Biochemist: Which surface does this minibinder cover on its target, a GNAT family acetyltransferase from Vibrio?

The target sequence is: MTPSILIAQPSHLEGIHSLTAEWGHSASLEQTKFWLNAITDSDHHTMFVAKHEGEVRGWIVVEKRIFLDAGHKGEITALVVSQKARRMGIGKLLLAAAEQWTKELGLSHLVVRSNIARMESHAFYTMTGFEFKKTAHNYEKGLIWQ

The starting binder is: SKAREFNEKVGAVAPIILENLKPSQYKKLQEKIDELKKELIEGNFSDDFKEHFMMLLNYLEQKLQEAMQ

Structural biologist: Mainly a helix running through target Met119, His122, Ala123, Thr126 and Met127, and the following loop, from Phe130 to Thr135. The binder lays its first and third helices there. All structures and binding outcomes here are computer predictions, not measurements. Each candidate is compared with the template, the best design so far.

Biochemist: What about methionine in place of both binder Phe53 and Leu56?

Structural biologist: Both sit on the third helix, Phe53 against target Phe132 and Leu56 against His122, Ala123 and Thr126. The candidate scores far below the template. No reliable bound arrangement emerges; flexible methionines may fit poorly, though neither swap is isolated.

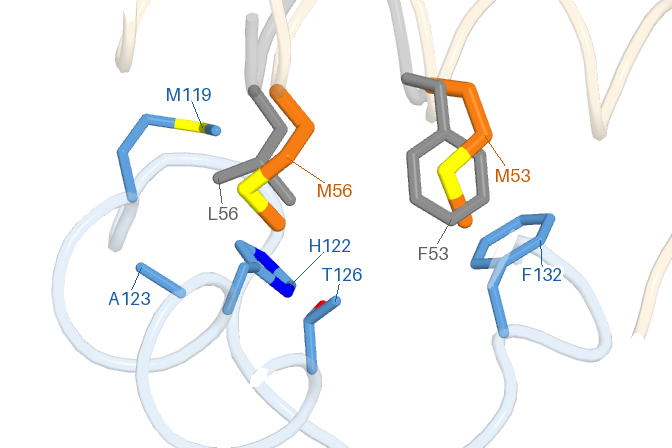
Methionine in place of Phe53 and Leu56, with old side chains gray, new ones orange, and target residues, including His122, Thr126 and Phe132, blue. Dashes in these pictures mark polar contacts in a single prediction; the text goes by what most predictions agree on, which may be fewer bonds.

Biochemist: And glutamate in place of binder Lys2?

Structural biologist: That first-helix lysine makes no lasting target contact. The result is about level with the template, which stays. Glutamate finds no partner either, although binder Leu56 picks up target Met119.

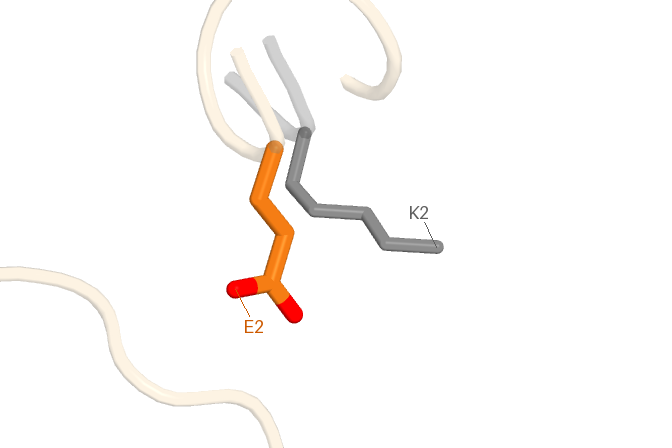
Glutamate in place of Lys2, with no target residue nearby.

Biochemist: Suppose the binder has isoleucine in place of Phe49 and glutamine in place of Leu56?

Structural biologist: Phe49, on the third helix, meets target Phe132, while Leu56 lies on the target helix. This scores far below the template. Its placement is uncertain, but burying a polar glutamine could be part of the cost.

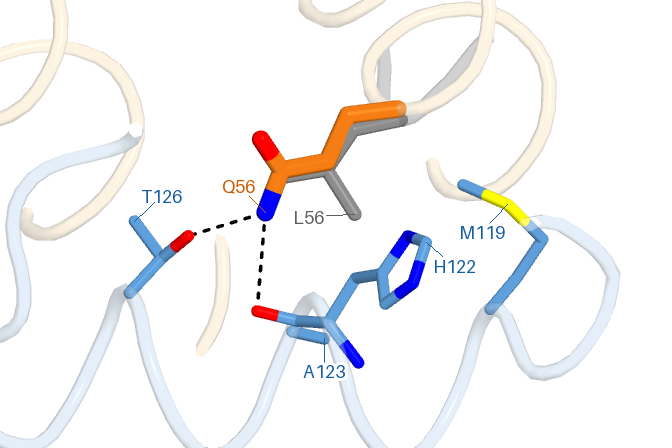
Glutamine in place of Leu56, near target Met119, His122, Ala123 and Thr126.

Biochemist: How about valine in place of binder Leu56, with lysine in place of Tyr59?

Structural biologist: Tyr59 sits a turn beyond Leu56, covering target Met119, Glu120 and Ala123. The pair scores far below the template, with no dependable docking. Shortening one side chain and replacing a ring with a charged chain probably strips packing from the target helix.

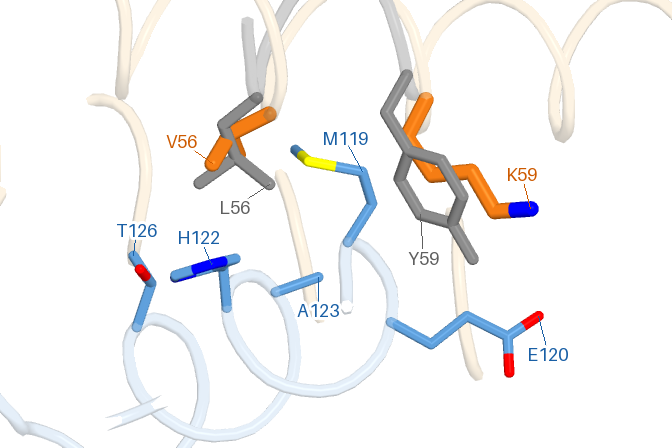
Valine in place of Leu56 and lysine in place of Tyr59, near target Met119, Glu120 and Ala123.

Biochemist: What does valine in place of binder Phe53 do?

Structural biologist: It removes a ring resting on target Phe132, and this swap alone scores far below the template. The binder has no settled position, suggesting that the large ring is needed to fill this space or brace its neighbours.

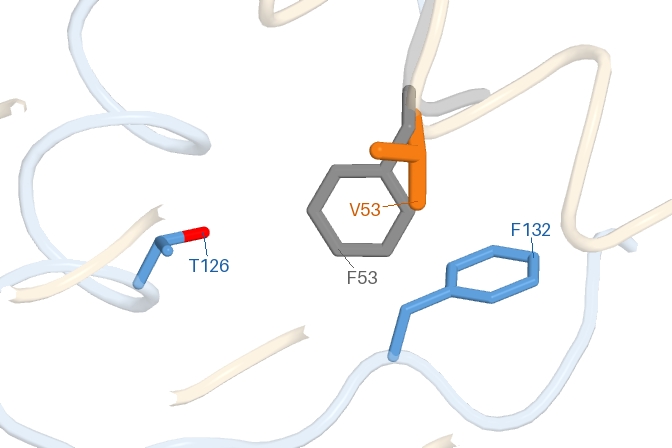
Valine in place of Phe53, near target Thr126 and Phe132.

Biochemist: And threonine in place of binder Ser1, with methionine in place of Pro15?

Structural biologist: Ser1 has no regular partner; Pro15, in the first helix, touches target Met127. This candidate scores above the template and replaces it. Met15 keeps that contact, Thr1 stays free, and binder Leu56 gains target Met119. Removing proline may steady the helix, but the swaps are not separated.

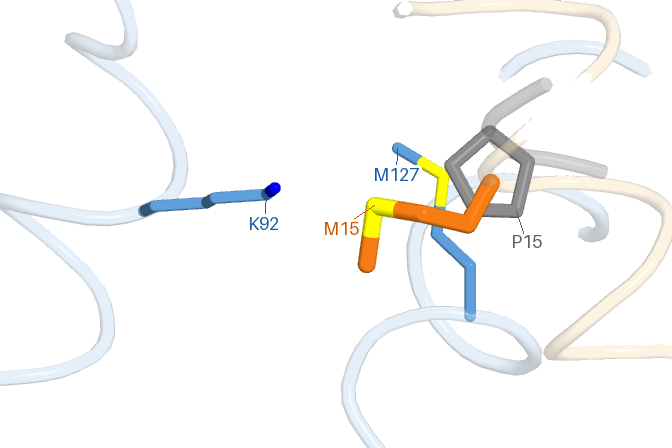
Methionine in place of Pro15, near target Lys92 and Met127.

Biochemist: What about phenylalanine in place of binder His52?

Structural biologist: From the third helix, His52 leans on target His122 and Phe132. The swap scores above the template and is carried forward. Phe52 keeps both partners, while binder Tyr59 gains contact with target Ala123 and binder Asp48 loses target Lys134. A less polar ring may suit those target rings somewhat better.

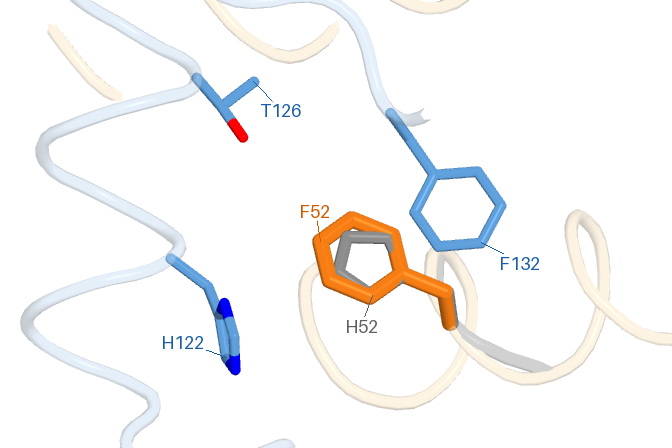
Phenylalanine in place of His52, near target His122, Thr126 and Phe132.

Biochemist: Then arginine in place of binder Glu51, with histidine in place of Phe52?

Structural biologist: Glu51 has no stable target contact, and Phe52 meets target His122 and Phe132. The candidate roughly ties with the template, so neither swap is kept. His52 holds the same partners, Arg51 has none, and binder Met15 loses a contact with target Lys92. Either histidine costs little here or arginine offsets it.

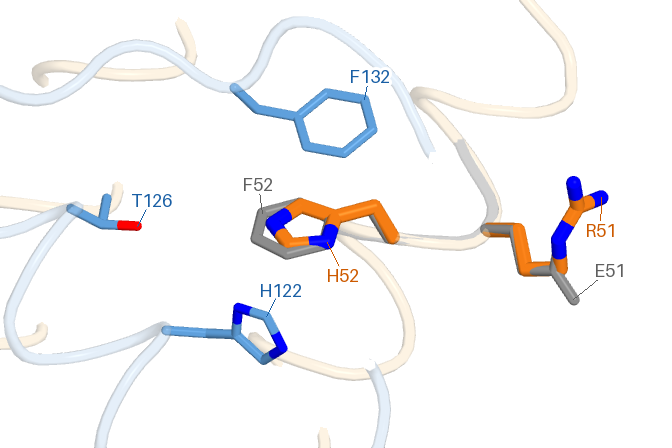
Histidine in place of Phe52 and arginine in place of Glu51, with target His122, Thr126 and Phe132.

Biochemist: How does isoleucine in place of binder Leu18 fare?

Structural biologist: Leu18, on the first helix, makes a backbone hydrogen bond to target Arg87. The candidate scores about the same, and the template stands. Ile18 rests against target Met127 instead, perhaps an even trade.

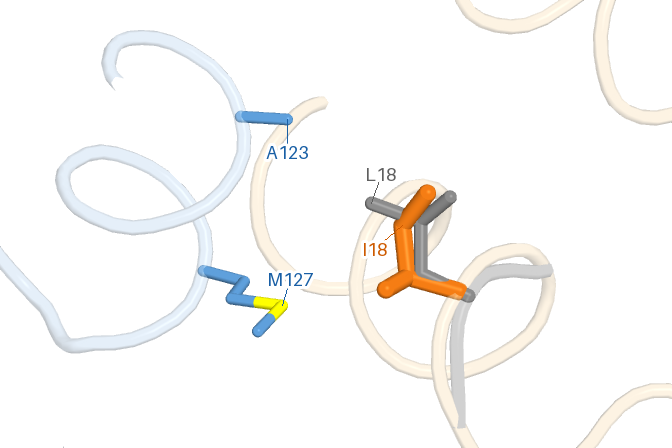
Isoleucine in place of Leu18, near target Ala123 and Met127.

Biochemist: And histidine in place of binder Phe52, with glutamine in place of Met68?

Structural biologist: Phe52 lies against target His122 and Phe132; Met68, at the third helix's end, is off the interface. Together they score below the template. His52 retains its partners and Gln68 has none, while binder Asp48 regains target Lys134 and binder Met15 loses target Lys92. The more polar ring may be responsible, though the contacts don't settle it.

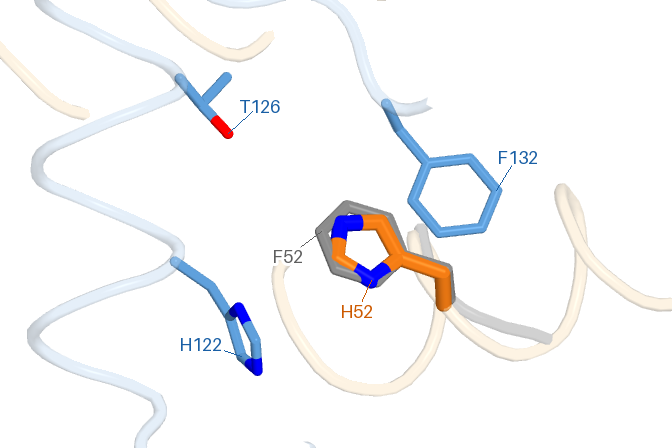
Histidine in place of Phe52, near target His122, Thr126 and Phe132.

Biochemist: What of tryptophan in place of binder Met15 and alanine in place of Asp48?

Structural biologist: Met15 touches target Lys92 and Met127. Asp48, on the third helix, touches target Phe132 and hydrogen-bonds to the Thr135 backbone. This one scores below the template. Trp15 keeps only Met127, and Ala48 only Phe132. Alanine's side chain cannot hydrogen-bond, a plausible cost, though tryptophan may contribute.

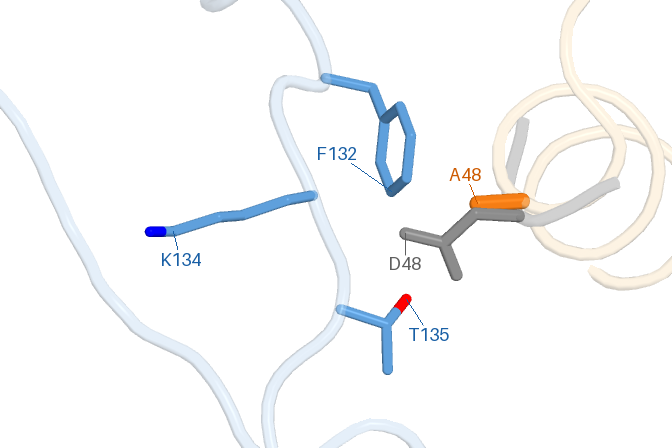
Alanine in place of Asp48, near target Phe132, Lys134 and Thr135.

Biochemist: Suppose valine goes in place of both binder Lys38 and Ile41?

Structural biologist: These second-helix residues don't engage the target. The candidate comes out about even, leaving the template unchanged. The valines don't engage it either, which probably explains the indifference.

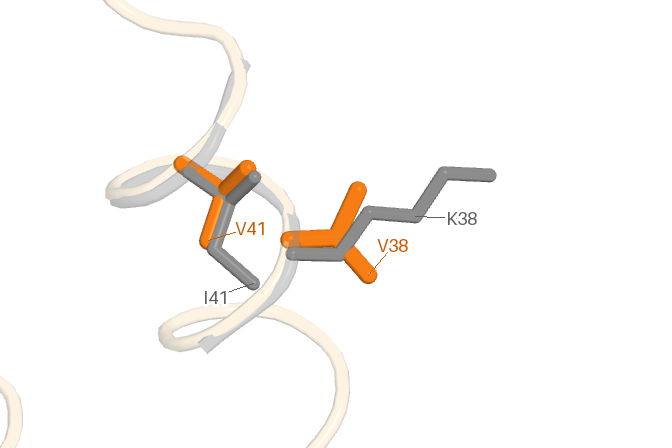
Valine in place of Lys38 and Ile41, with no target residue nearby.

Biochemist: What about threonine in place of binder Ala14 and alanine in place of Leu56?

Structural biologist: Ala14, on the first helix, grazes target Ala123 and Met127; Leu56 covers Met119, Ala123 and Thr126. The candidate scores far below the template and cannot be placed reliably. Alanine may leave a hollow, and threonine may crowd the interface.

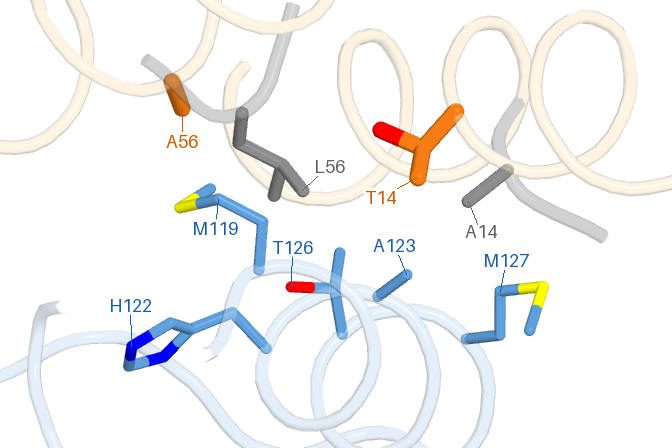
Alanine in place of Leu56 and threonine in place of Ala14, near target Met119, Ala123, Thr126 and Met127.

Biochemist: And isoleucine in place of binder Phe49, by itself?

Structural biologist: Phe49 rests on target Phe132. With isoleucine, the design scores below the template. Ile49 still reaches Phe132, but binder Asp48 loses its bond to the target Thr135 backbone, so the ring may help position its neighbour.

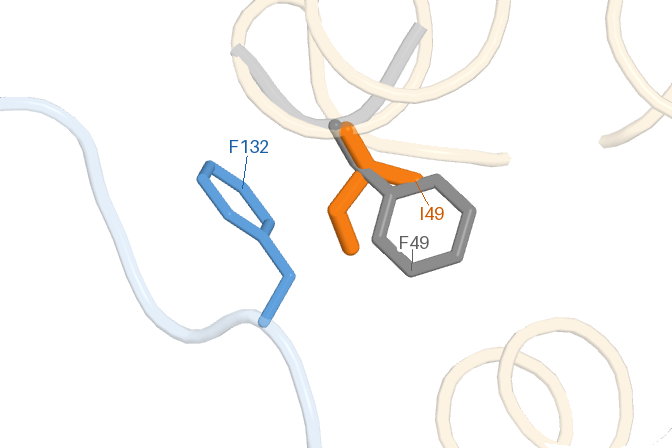
Isoleucine in place of Phe49, near target Phe132.

Biochemist: How about proline in place of binder Lys22, with arginine in place of Glu51?

Structural biologist: Neither Lys22, in a loop, nor Glu51 holds on to the target. The pair scores above the template and becomes the new one. Neither new residue makes lasting contact, and binder Met15 loses target Lys92, so the contacts don't explain the gain. Proline might stiffen the loop, but neither swap can take the credit.

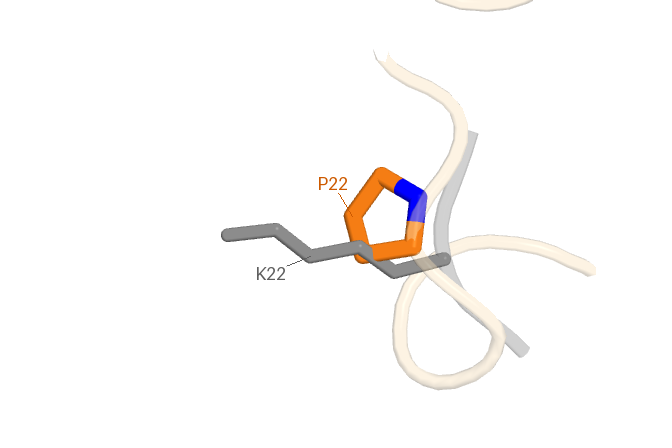
Proline in place of Lys22, with no target residue nearby.

Biochemist: What about isoleucine in place of binder Leu18, with histidine in place of Phe52?

Structural biologist: Leu18 now just brushes target Arg87, Ala123 and Met127, while Phe52 meets His122 and Phe132. The candidate scores on a par with the template and is set aside. Ile18 settles against Met127 and His52 keeps both partners. Phenylalanine's advantage seems to depend on the surrounding sequence.

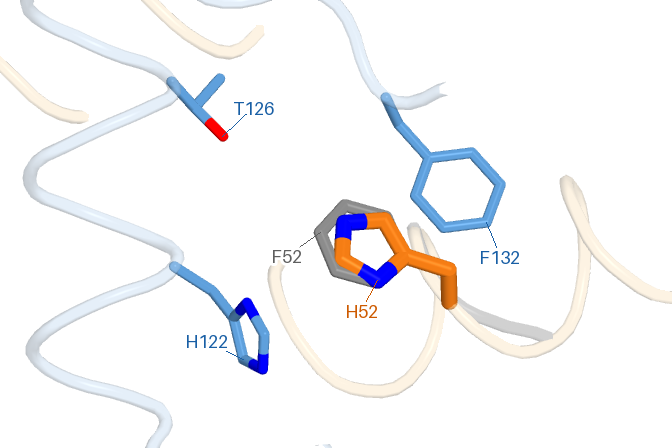
Histidine in place of Phe52, beside target His122, Thr126 and Phe132.

Biochemist: And serine in place of binder Asp48?

Structural biologist: Asp48 contacts target Phe132 and Thr135, hydrogen-bonding to the threonine's backbone and side chain. Serine scores below the template. It only skims Phe132 and makes neither bond, probably because it is too short to stand in for the carboxylate.

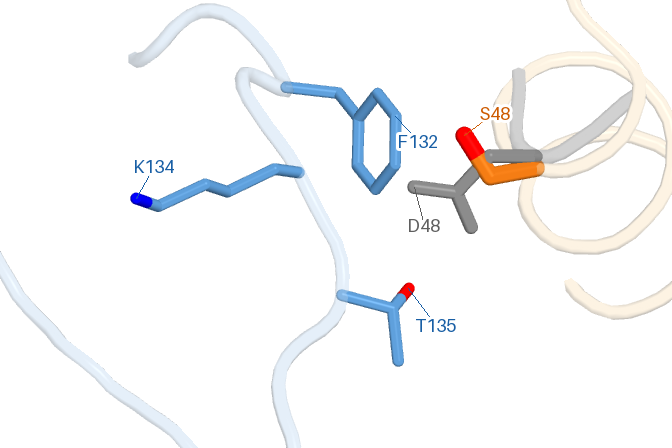
Serine in place of Asp48, near target Phe132, Lys134 and Thr135.

Biochemist: What does glutamine in place of binder Met68 do alone?

Structural biologist: Met68 has no steady partner on the target. The outcome is essentially unchanged, and the template stays. Gln68 is also free, though binder Met15 loses target Met127. This points toward histidine as the cost when the two were paired, albeit on an earlier template.

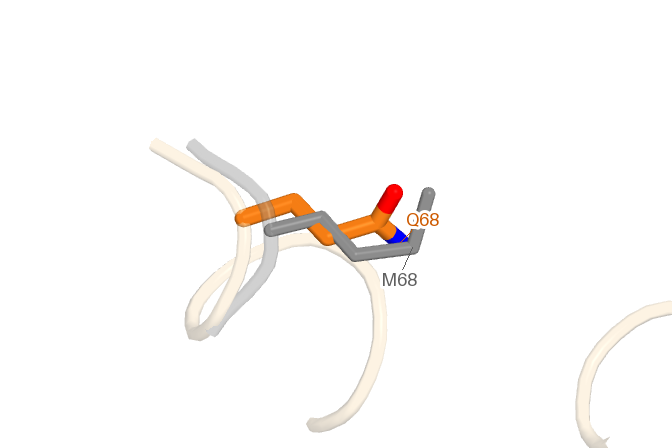
Glutamine in place of Met68, with no target residue nearby.

Biochemist: Which design comes out best overall?

Structural biologist: The one carrying Thr1, Met15, Pro22, Arg51 and Phe52. It scores far above the start, with a confidently predicted interface.

Its sequence is: TKAREFNEKVGAVAMIILENLPPSQYKKLQEKIDELKKELIEGNFSDDFKRFFMMLLNYLEQKLQEAMQ

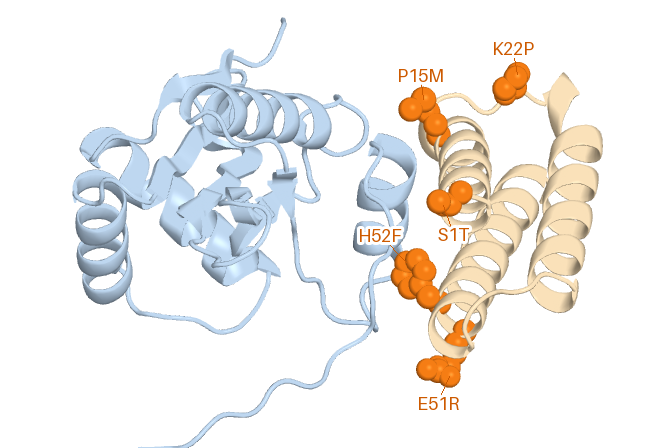
The whole final complex, with the target pale blue, the binder pale orange and side chains that differ from the start as orange spheres.

Biochemist: So what does this target want from a binder?

Structural biologist: The predictions favor a largely nonpolar third-helix face with polar anchors around it. Binder Phe49, Phe52 and Phe53 gather around target Phe132, with histidine sometimes tolerated at 52. Binder Met55, Leu56 and Tyr59 cover the target helix around Met119, and binder Asp48 hydrogen-bonds to target Thr135.

On the first helix, the favored design has methionine at 15, against target Met127. Binder Arg4 and Glu19 form salt bridges with target Glu131 and Lys92, binder Asn7 bonds to the target loop's backbone, and binder Val10 meets target Thr126, though no swap probes those residues.

The predictions argue against smaller branched side chains at binder positions 49 and especially 53, and against losing the carboxylate at 48. They also favor keeping Leu56, since every candidate replacing it scores far below its template, although always alongside another swap.